Scientist: The target is an oomycete defective in cullin neddylation protein, with this sequence: MRAVDEFYANGGESLKPVCVCNPMPTMGLDPDEDEDVINEEGLLKFCEDIGVDPQDVVVLVIAWKMQAAYMCAFTRKEWQKGMREMDCDSVAKLKAKLPQLRKAIASESEFRKFYCFCFGFSKEPGQKSLSIDFAVAMWDLLLRPRFEKLTASWLSFLAEKKPVKGVTRDTWDLLFDFFVKVRESYANYDESEAWPVLIDDYMVWIDSKK

The starting design is a 64-residue minibinder: SVTLEAMFLVLFLMRRFKKEMRNADDDDKDDVRDEYIEELRELFKEHGLSEEMFEYHLEQILRR

Predicted complex (target, then binder):
Amino acid sequence: MRAVDEFYANGGESLKPVCVCNPMPTMGLDPDEDEDVINEEGLLKFCEDIGVDPQDVVVLVIAWKMQAAYMCAFTRKEWQKGMREMDCDSVAKLKAKLPQLRKAIASESEFRKFYCFCFGFSKEPGQKSLSIDFAVAMWDLLLRPRFEKLTASWLSFLAEKKPVKGVTRDTWDLLFDFFVKVRESYANYDESEAWPVLIDDYMVWIDSKK
Amino acid sequence: SVTLEAMFLVLFLMRRFKKEMRNADDDDKDDVRDEYIEELRELFKEHGLSEEMFEYHLEQILRR
Repeated sequence: MRAVDEFYANGGESLKPVCVCNPMPTMGLDPDEDEDVINEEGLLKFCEDIGVDPQDVVVLVIAWKMQAAYMCAFTRKEWQKGMREMDCDSVAKLKAKLPQLRKAIASESEFRKFYCFCFGFSKEPGQKSLSIDFAVAMWDLLLRPRFEKLTASWLSFLAEKKPVKGVTRDTWDLLFDFFVKVRESYANYDESEAWPVLIDDYMVWIDSKK
Repeated sequence: SVTLEAMFLVLFLMRRFKKEMRNADDDDKDDVRDEYIEELRELFKEHGLSEEMFEYHLEQILRR
């Protein structure tokens, strides 16, 4: 319990636990606006403490397991809940679980859940779309290891045609299902099925290369 | 290309800007905005982010 009260707000400085006899006052009109959240210095300190590069996909796996809502707004409440649910009472215990965390996305079904989580996590709060530059970066990080040639082709299509400025959740989630569907052959694509328009456009582009 | 670290940093900066604008006096808001624009531009240059992406994020932040 007490170790889970540590948090990386304000450069990773720990906050003293509050005695239940002396509750802290509410600080604002909107609890989300007044909550401590991780900042730049806190992210770097956290990654250093667990021995990972800030660009490592395991950072996203941790966020997924902690049920963090947004990349820019990882809260003290989310930290405390996530550490407790992972049975971690210290950052050292979290570091020791890194092999388990990397393994948590090994199966295709678990990877899909994690992949779908990454859309909402990477998106700005209040926006419906993920910017195309962020989506491209995340697809390259998340999908290239499992679908090397398909990811390269998909990203080439986006770079050449520049068809959208942002990506919807529907397109994001269904791209994984599309890659699974066509990983053995593009012949498994059926244009009569209800795919997002961007995926249909990709298949037109693929066919134009014959 | 955009890295995961760069995505974190852009989103942290956008959140800090919104908080600073909410807390700033009306007389100070133009200065807060100008400082944010310069910080965002420098961040994009350091991480090789495109001018199109800079314009997109700037538009999103300055609307609200």

Where does it sit?

Colleague: Its first helix lies on a hydrophobic patch including target Leu43, Met71 and Phe134, bordered by acidic residues. Its third helix reaches target Ser131 and Asp133. All structures and binding changes here are computed, not measured.

Scientist: With asparagine in place of both Met7 and Met53, does the binder attach better?

Colleague: No, it is predicted to attach far less well, with no reliable pose. Met7 normally rests against target Met71, Phe134 and Met138, which probably suit a short polar amide poorly. Met53, beside target Asp133, may also matter.

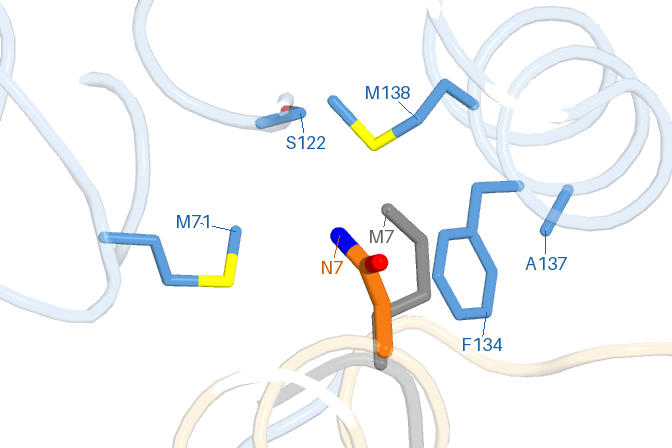
Asparagine (orange) replaces Met7 (gray) near target Met71, Phe134 and Met138 (blue). The close-ups each come from a single predicted structure, whose polar contacts are dashed; the text counts only contacts that most of the models share.

Scientist: Is binding unchanged with methionine in place of Leu4, tyrosine for Met7, serine for Phe12 and glutamine for Met53?

Colleague: No, predicted binding drops sharply, and placement becomes uncertain. Four hydrophobic contact residues change together, including Leu4 against target Leu60 and Phe12 against target Leu43, so none takes the blame alone.

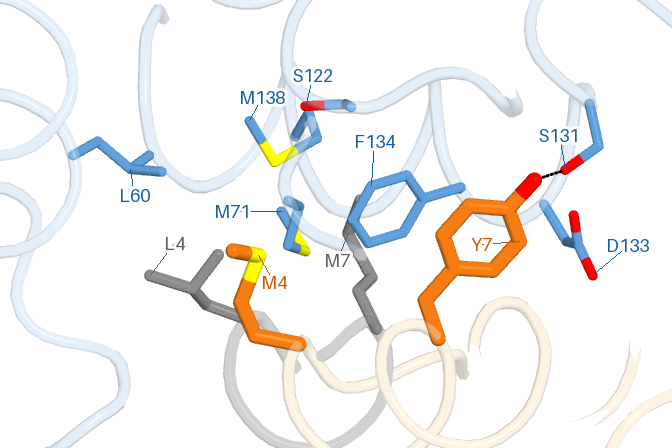
Methionine replaces Leu4 and tyrosine Met7, near target Leu60, Met71 and Phe134.

Scientist: Leucine in place of both Met7 and Phe8 makes a better binder. Agree or disagree?

Colleague: Disagree; it is modelled as far worse, without a dependable pose. Phe8 ordinarily meets target Leu43, Val59, Met71 and Phe121. Leucine is still hydrophobic, so shape probably matters too.

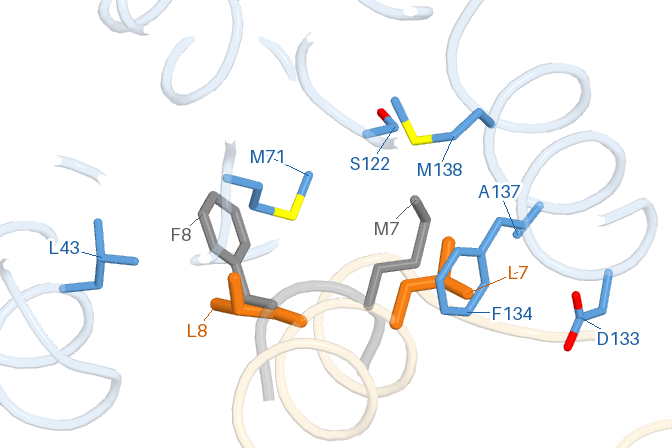
Leucines replace Met7 and Phe8 near target Leu43, Met71 and Phe134.

Scientist: Does leucine in place of Thr3, with lysine for Leu11, weaken binding?

Colleague: Yes, greatly, and the prediction settles on no clear pose. Originally Thr3 touches target Gln55, and Leu11 target Met71, Cys72, Glu124 and Phe134. Burying lysine's charge there may be costly despite the glutamate.

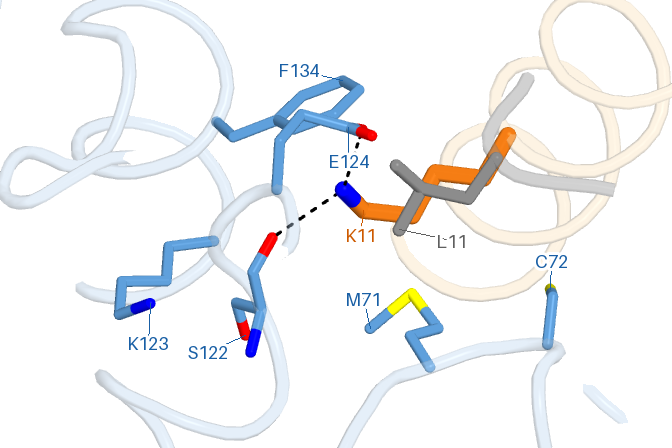
Lysine replaces Leu11 near target Met71, Glu124 and Phe134.

Scientist: Does tryptophan in place of Leu4, with lysine for Leu9, strengthen the hold?

Colleague: No, predicted binding stays roughly level. Tryptophan adds packing and hydrogen bonds to the backbone of target Pro54 and Gln55, but binder Phe8 loses target Val59 and Phe121, perhaps cancelling the gain. Lysine, like leucine, touches target Glu40.

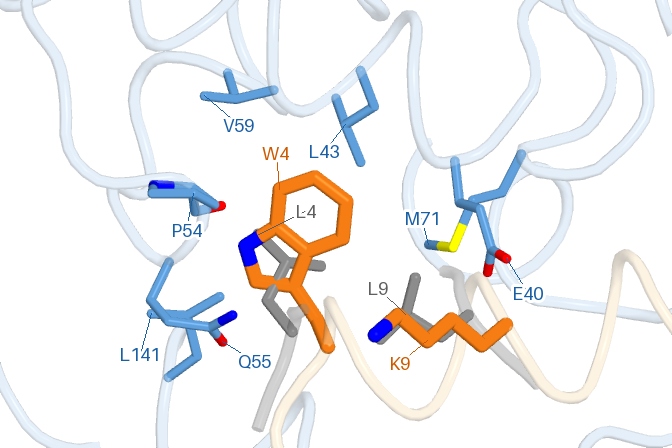
Tryptophan replaces Leu4 and lysine Leu9, near target Glu40, Pro54 and Gln55.

Scientist: With serine in place of Val2 and arginine for Glu5, does it attach better?

Colleague: No, it is expected to attach less well. Serine gives up valine's hydrophobic contact with target Ala137, a plausible cost, while position 5 moves from target Pro54 to Leu44.

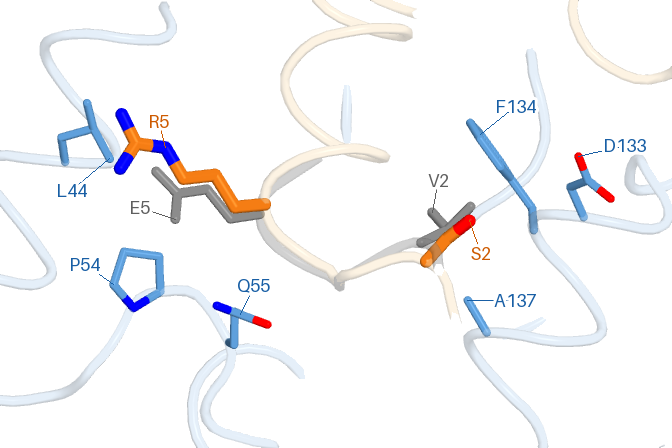
Serine replaces Val2 and arginine Glu5, near target Leu44, Pro54 and Ala137.

Scientist: Is binding unchanged with lysine in place of Glu5, tyrosine for Met7 and alanine for Phe8?

Colleague: No, computed binding goes down. Tyrosine hydrogen-bonds to target Ser122's backbone but loses target Met71 and Met138, and lysine leaves target Pro54. Alanine only grazes that Met71, probably leaving the ring's space unfilled.

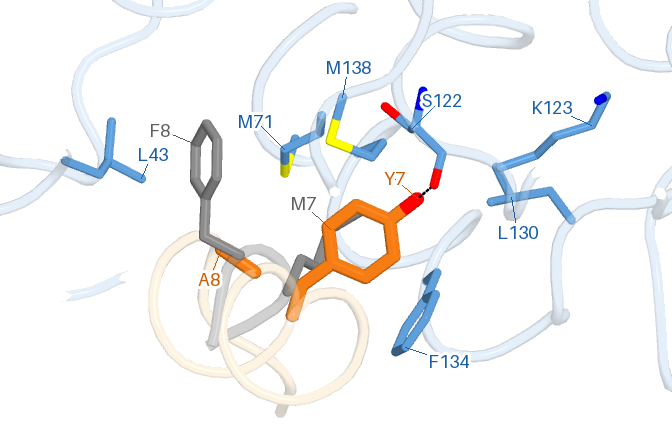
Tyrosine replaces Met7 and alanine Phe8, near target Met71, Ser122 and Phe134.

Scientist: Leucine in place of Val10, with methionine for both Leu11 and Gln60, binds better. Agreed?

Colleague: No, it is predicted to be about equal. Positions 10 and 11 keep their partners, including target Phe134, as befits conservative substitutions. Position 60 loses its hydrogen bond to target Gln127.

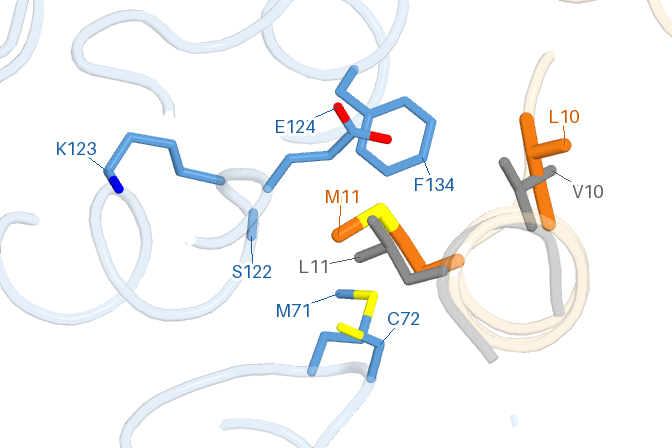
Leucine replaces Val10 and methionine Leu11, near target Met71, Cys72 and Phe134.

Scientist: Does glutamine in place of Glu5, with histidine for Arg15 and arginine for Lys18, weaken binding?

Colleague: No, it strengthens predicted binding, and this variant replaces the start as the working design. Gln5 hydrogen-bonds to target Glu40, which glutamate would probably repel. His15 keeps target Cys72 and trades target Val37 for Ala73, while Arg18 preserves the salt bridge to target Glu124.

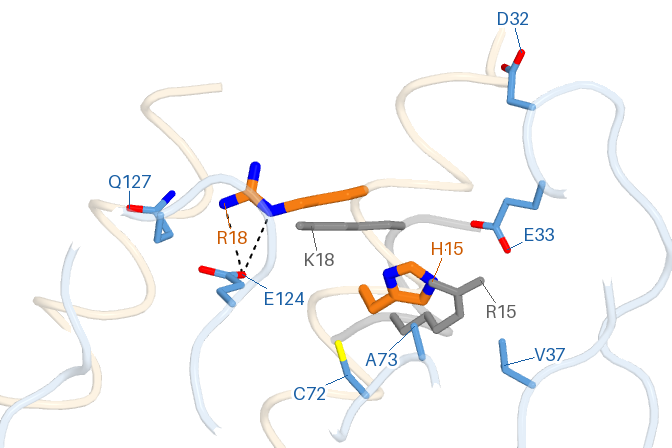
Histidine replaces Arg15 and arginine Lys18, near target Cys72, Ala73 and Glu124.

Scientist: Does asparagine in place of Met53, with phenylalanine for His57, strengthen the hold?

Colleague: Yes, the modelled hold tightens, and both carry forward. Phenylalanine gives up histidine's hydrogen bonds to target Ser131 and Asp133 but stays against target Phe134. Binder Asn53 and Ser50 take over those bonds, perhaps dividing polar and hydrophobic roles better.

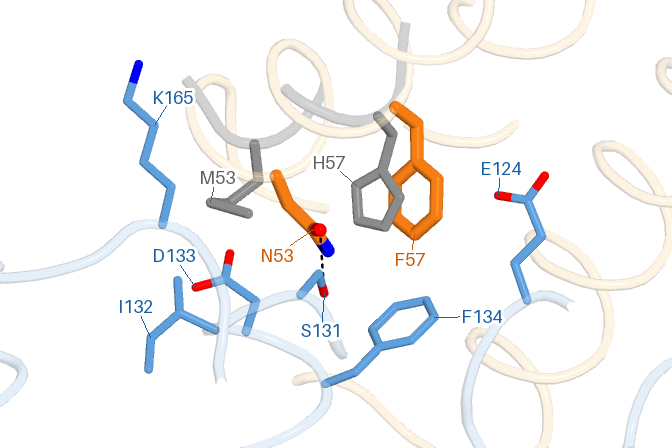
Asparagine replaces Met53 and phenylalanine His57, near target Ser131, Asp133 and Phe134.

Scientist: Does it attach better with isoleucine in place of Phe12, leucine for Arg18, glycine for Ser50 and serine for Gln60?

Colleague: No, predicted attachment is far poorer. Arg18's salt bridge to target Glu124 and Ser50's bond to target Asp133 vanish. That probably outweighs Ile12's packing against target Cys72 and Ser60's bonds to target Glu124 and Gln127.

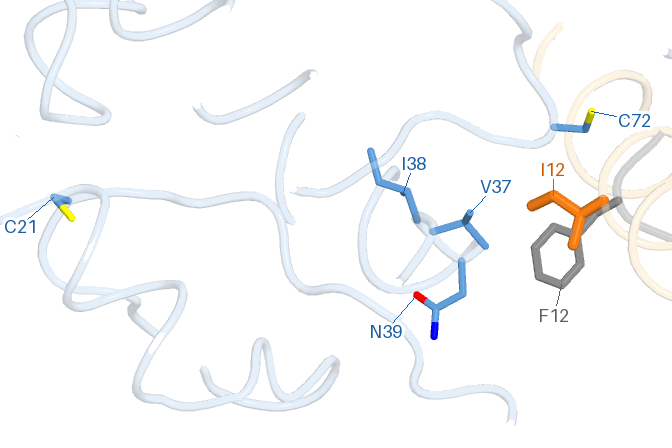
Isoleucine replaces Phe12 near target Val37, Ile38 and Cys72.

Scientist: Does glutamate in place of Phe12, with tryptophan for Tyr56, leave binding unchanged?

Colleague: No, computed binding rises, and both join the working design. Tryptophan loses tyrosine's hydrogen bonds to target Ser129 but spreads across target Ser129, Leu130, Ser131, Lys165 and Gly166. That broader cover may explain the gain, since position 12 makes only glancing contact either way.

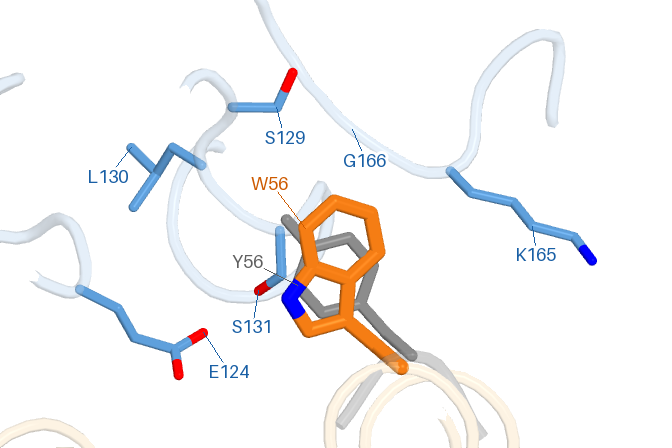
Tryptophan replaces Tyr56 near target Ser129, Leu130 and Lys165.

Scientist: Leucine in place of Val2, alanine for Thr3, valine for Asn23 and tyrosine for Phe57 make a better binder. Agreed?

Colleague: No, it is predicted to be far worse. Alanine scarcely reaches target Gln55, and binder Leu4 loses its backbone bond to that residue, possibly loosening the helix's start. Positions 2 and 57 keep their partners; position 23 has no steady one.

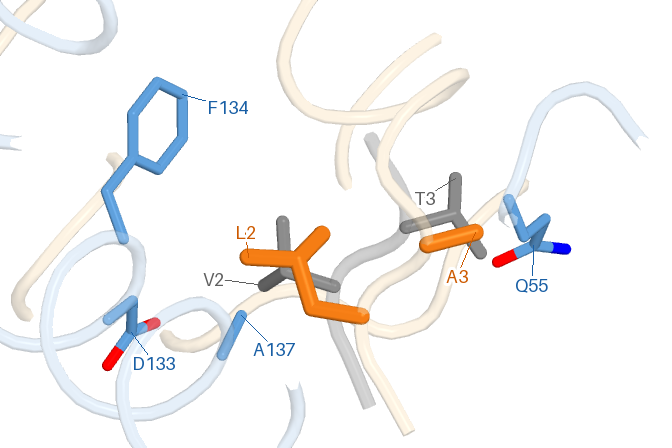
Leucine replaces Val2 and alanine Thr3, near target Gln55, Phe134 and Ala137.

Scientist: Does asparagine in place of both Met7 and Lys19 weaken binding?

Colleague: Yes, modelled binding falls steeply. Asn7 keeps target Phe134 but loses target Met71 and Met138. Position 19 has no lasting contact before or after, so lost hydrophobic packing is the likelier cause.

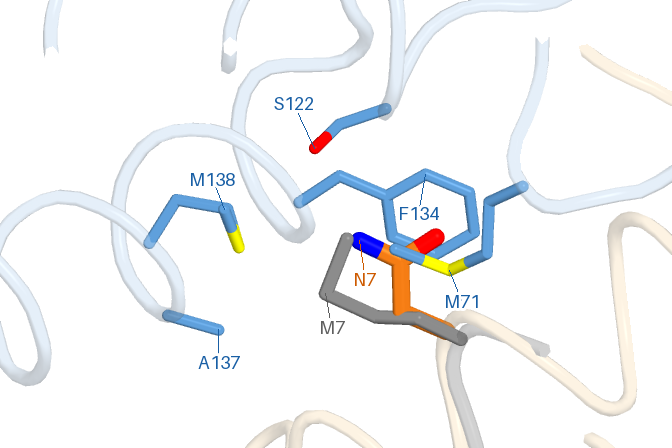
Asparagine replaces Met7 near target Met71, Phe134 and Met138.

Scientist: Does glutamate in place of Met7, with histidine for Leu11 and arginine for Glu52, strengthen the hold?

Colleague: No, the predicted hold weakens. Arg52 turns repulsion from target Asp133 into a salt bridge, and His11 bonds to target Ser122's backbone. But Glu7 loses target Met138 and puts charge among hydrophobic residues, probably costing more.

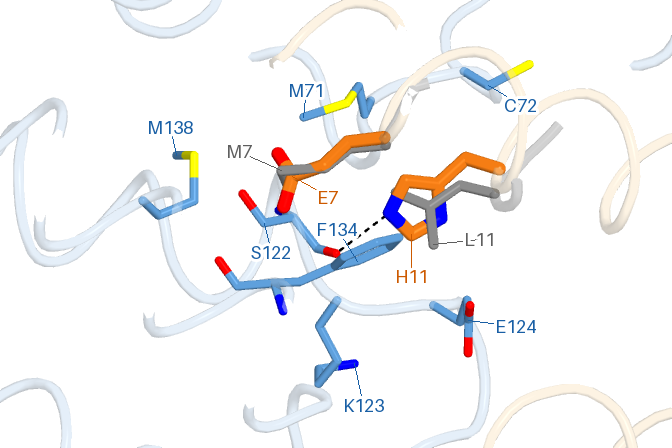
Glutamate replaces Met7 and histidine Leu11, near target Met71, Ser122 and Met138.

Scientist: With tyrosine in place of Leu4 and glutamate for Lys19, does it attach better?

Colleague: No, it is expected to attach far less well. Tyrosine leaves target Leu141 for Leu43, Val59 and Met71, perhaps burying its hydroxyl unpaired. Position 19 still has no steady partner, so the contacts leave the cause uncertain.

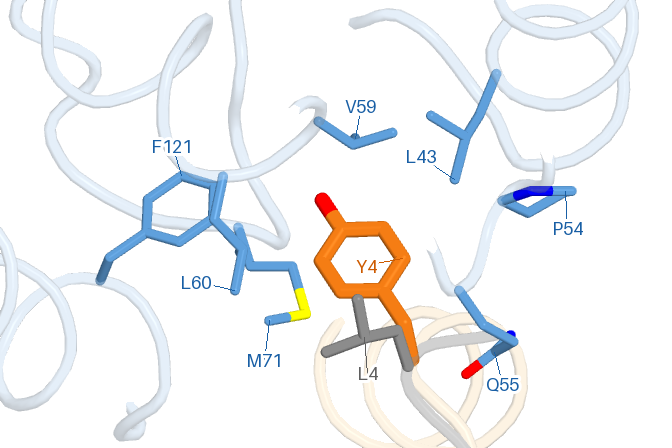
Tyrosine replaces Leu4 near target Leu43, Val59 and Met71.

Scientist: Is binding unchanged with alanine in place of Leu11, tyrosine for Glu12, arginine for Asn23 and isoleucine for Gln60?

Colleague: No, predicted binding goes up, and all four are kept. Tyr12 gains target Val37 and Asn39, Ile60 trades a hydrogen bond for packing against target Glu124 and Gln127, and Arg23 brushes target Glu35. Ala11 retains only target Cys72, but its smallness may let neighbours settle closer.

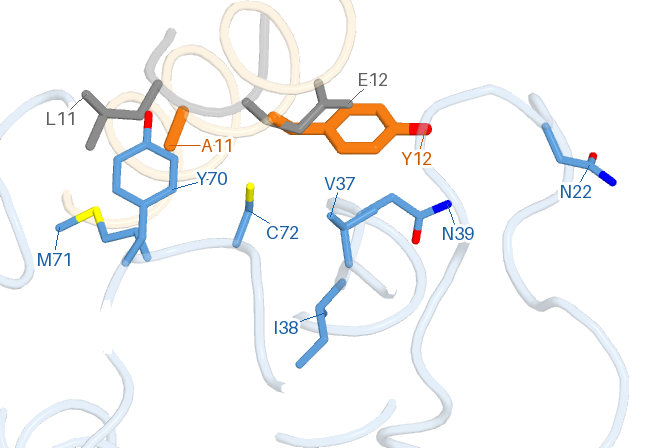
Alanine replaces Leu11 and tyrosine Glu12, near target Val37, Asn39 and Cys72.

Scientist: Does histidine in place of Arg16, with tryptophan for Arg18 and aspartate for Ser50, weaken binding?

Colleague: Yes, computed binding is far weaker, and the pose shifts. Trp18 offers target Glu124 a hydrogen bond instead of a salt bridge, Asp50 abandons target Asp133 for Lys162, and His16 skims target Val37. The more negative binder probably suits this acidic border poorly.

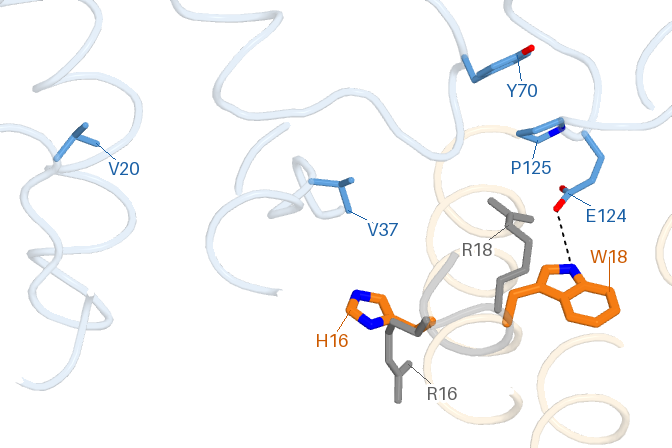
Histidine replaces Arg16 and tryptophan Arg18, near target Val37 and Glu124.

Scientist: Which design is best overall?

Colleague: The working design that gains Ala11, Tyr12, Arg23 and Ile60, predicted to bind far better than the start: SVTLQAMFLVAYLMHRFRKEMRRADDDDKDDVRDEYIEELRELFKEHGLSEENFEWFLEIILRR

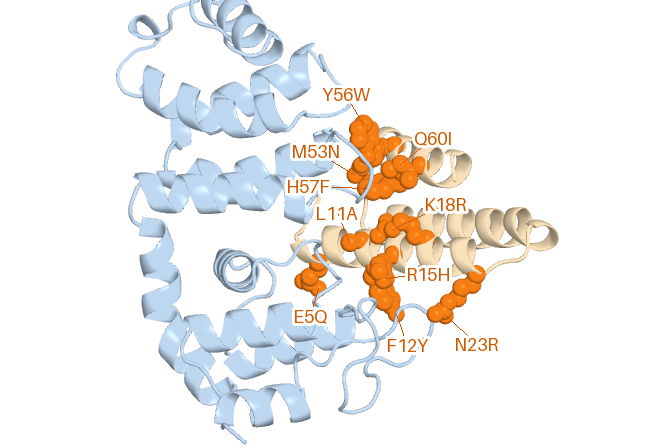
The final complex shows the target pale blue, the binder pale orange and changed side chains as orange spheres.

Scientist: What does this target want from a binder?

Colleague: Substitutions come in groups, so individual roles are inferred. The predictions favor binder Leu4, Met7 and Phe8 on the hydrophobic patch, with Val2 and Thr3 alongside, a nonpolar residue at 11, and aromatic rings at 56 and 57. Around the border, they favor a positive charge at 18 for target Glu124 and neutral hydrogen-bonding side chains at 5, 50 and 53. Positions 12 and 60 accept more variety, with tyrosine and isoleucine in the best design. They disfavor replacing Met7, shrinking Phe8, putting charge into the patch, or giving up that salt bridge.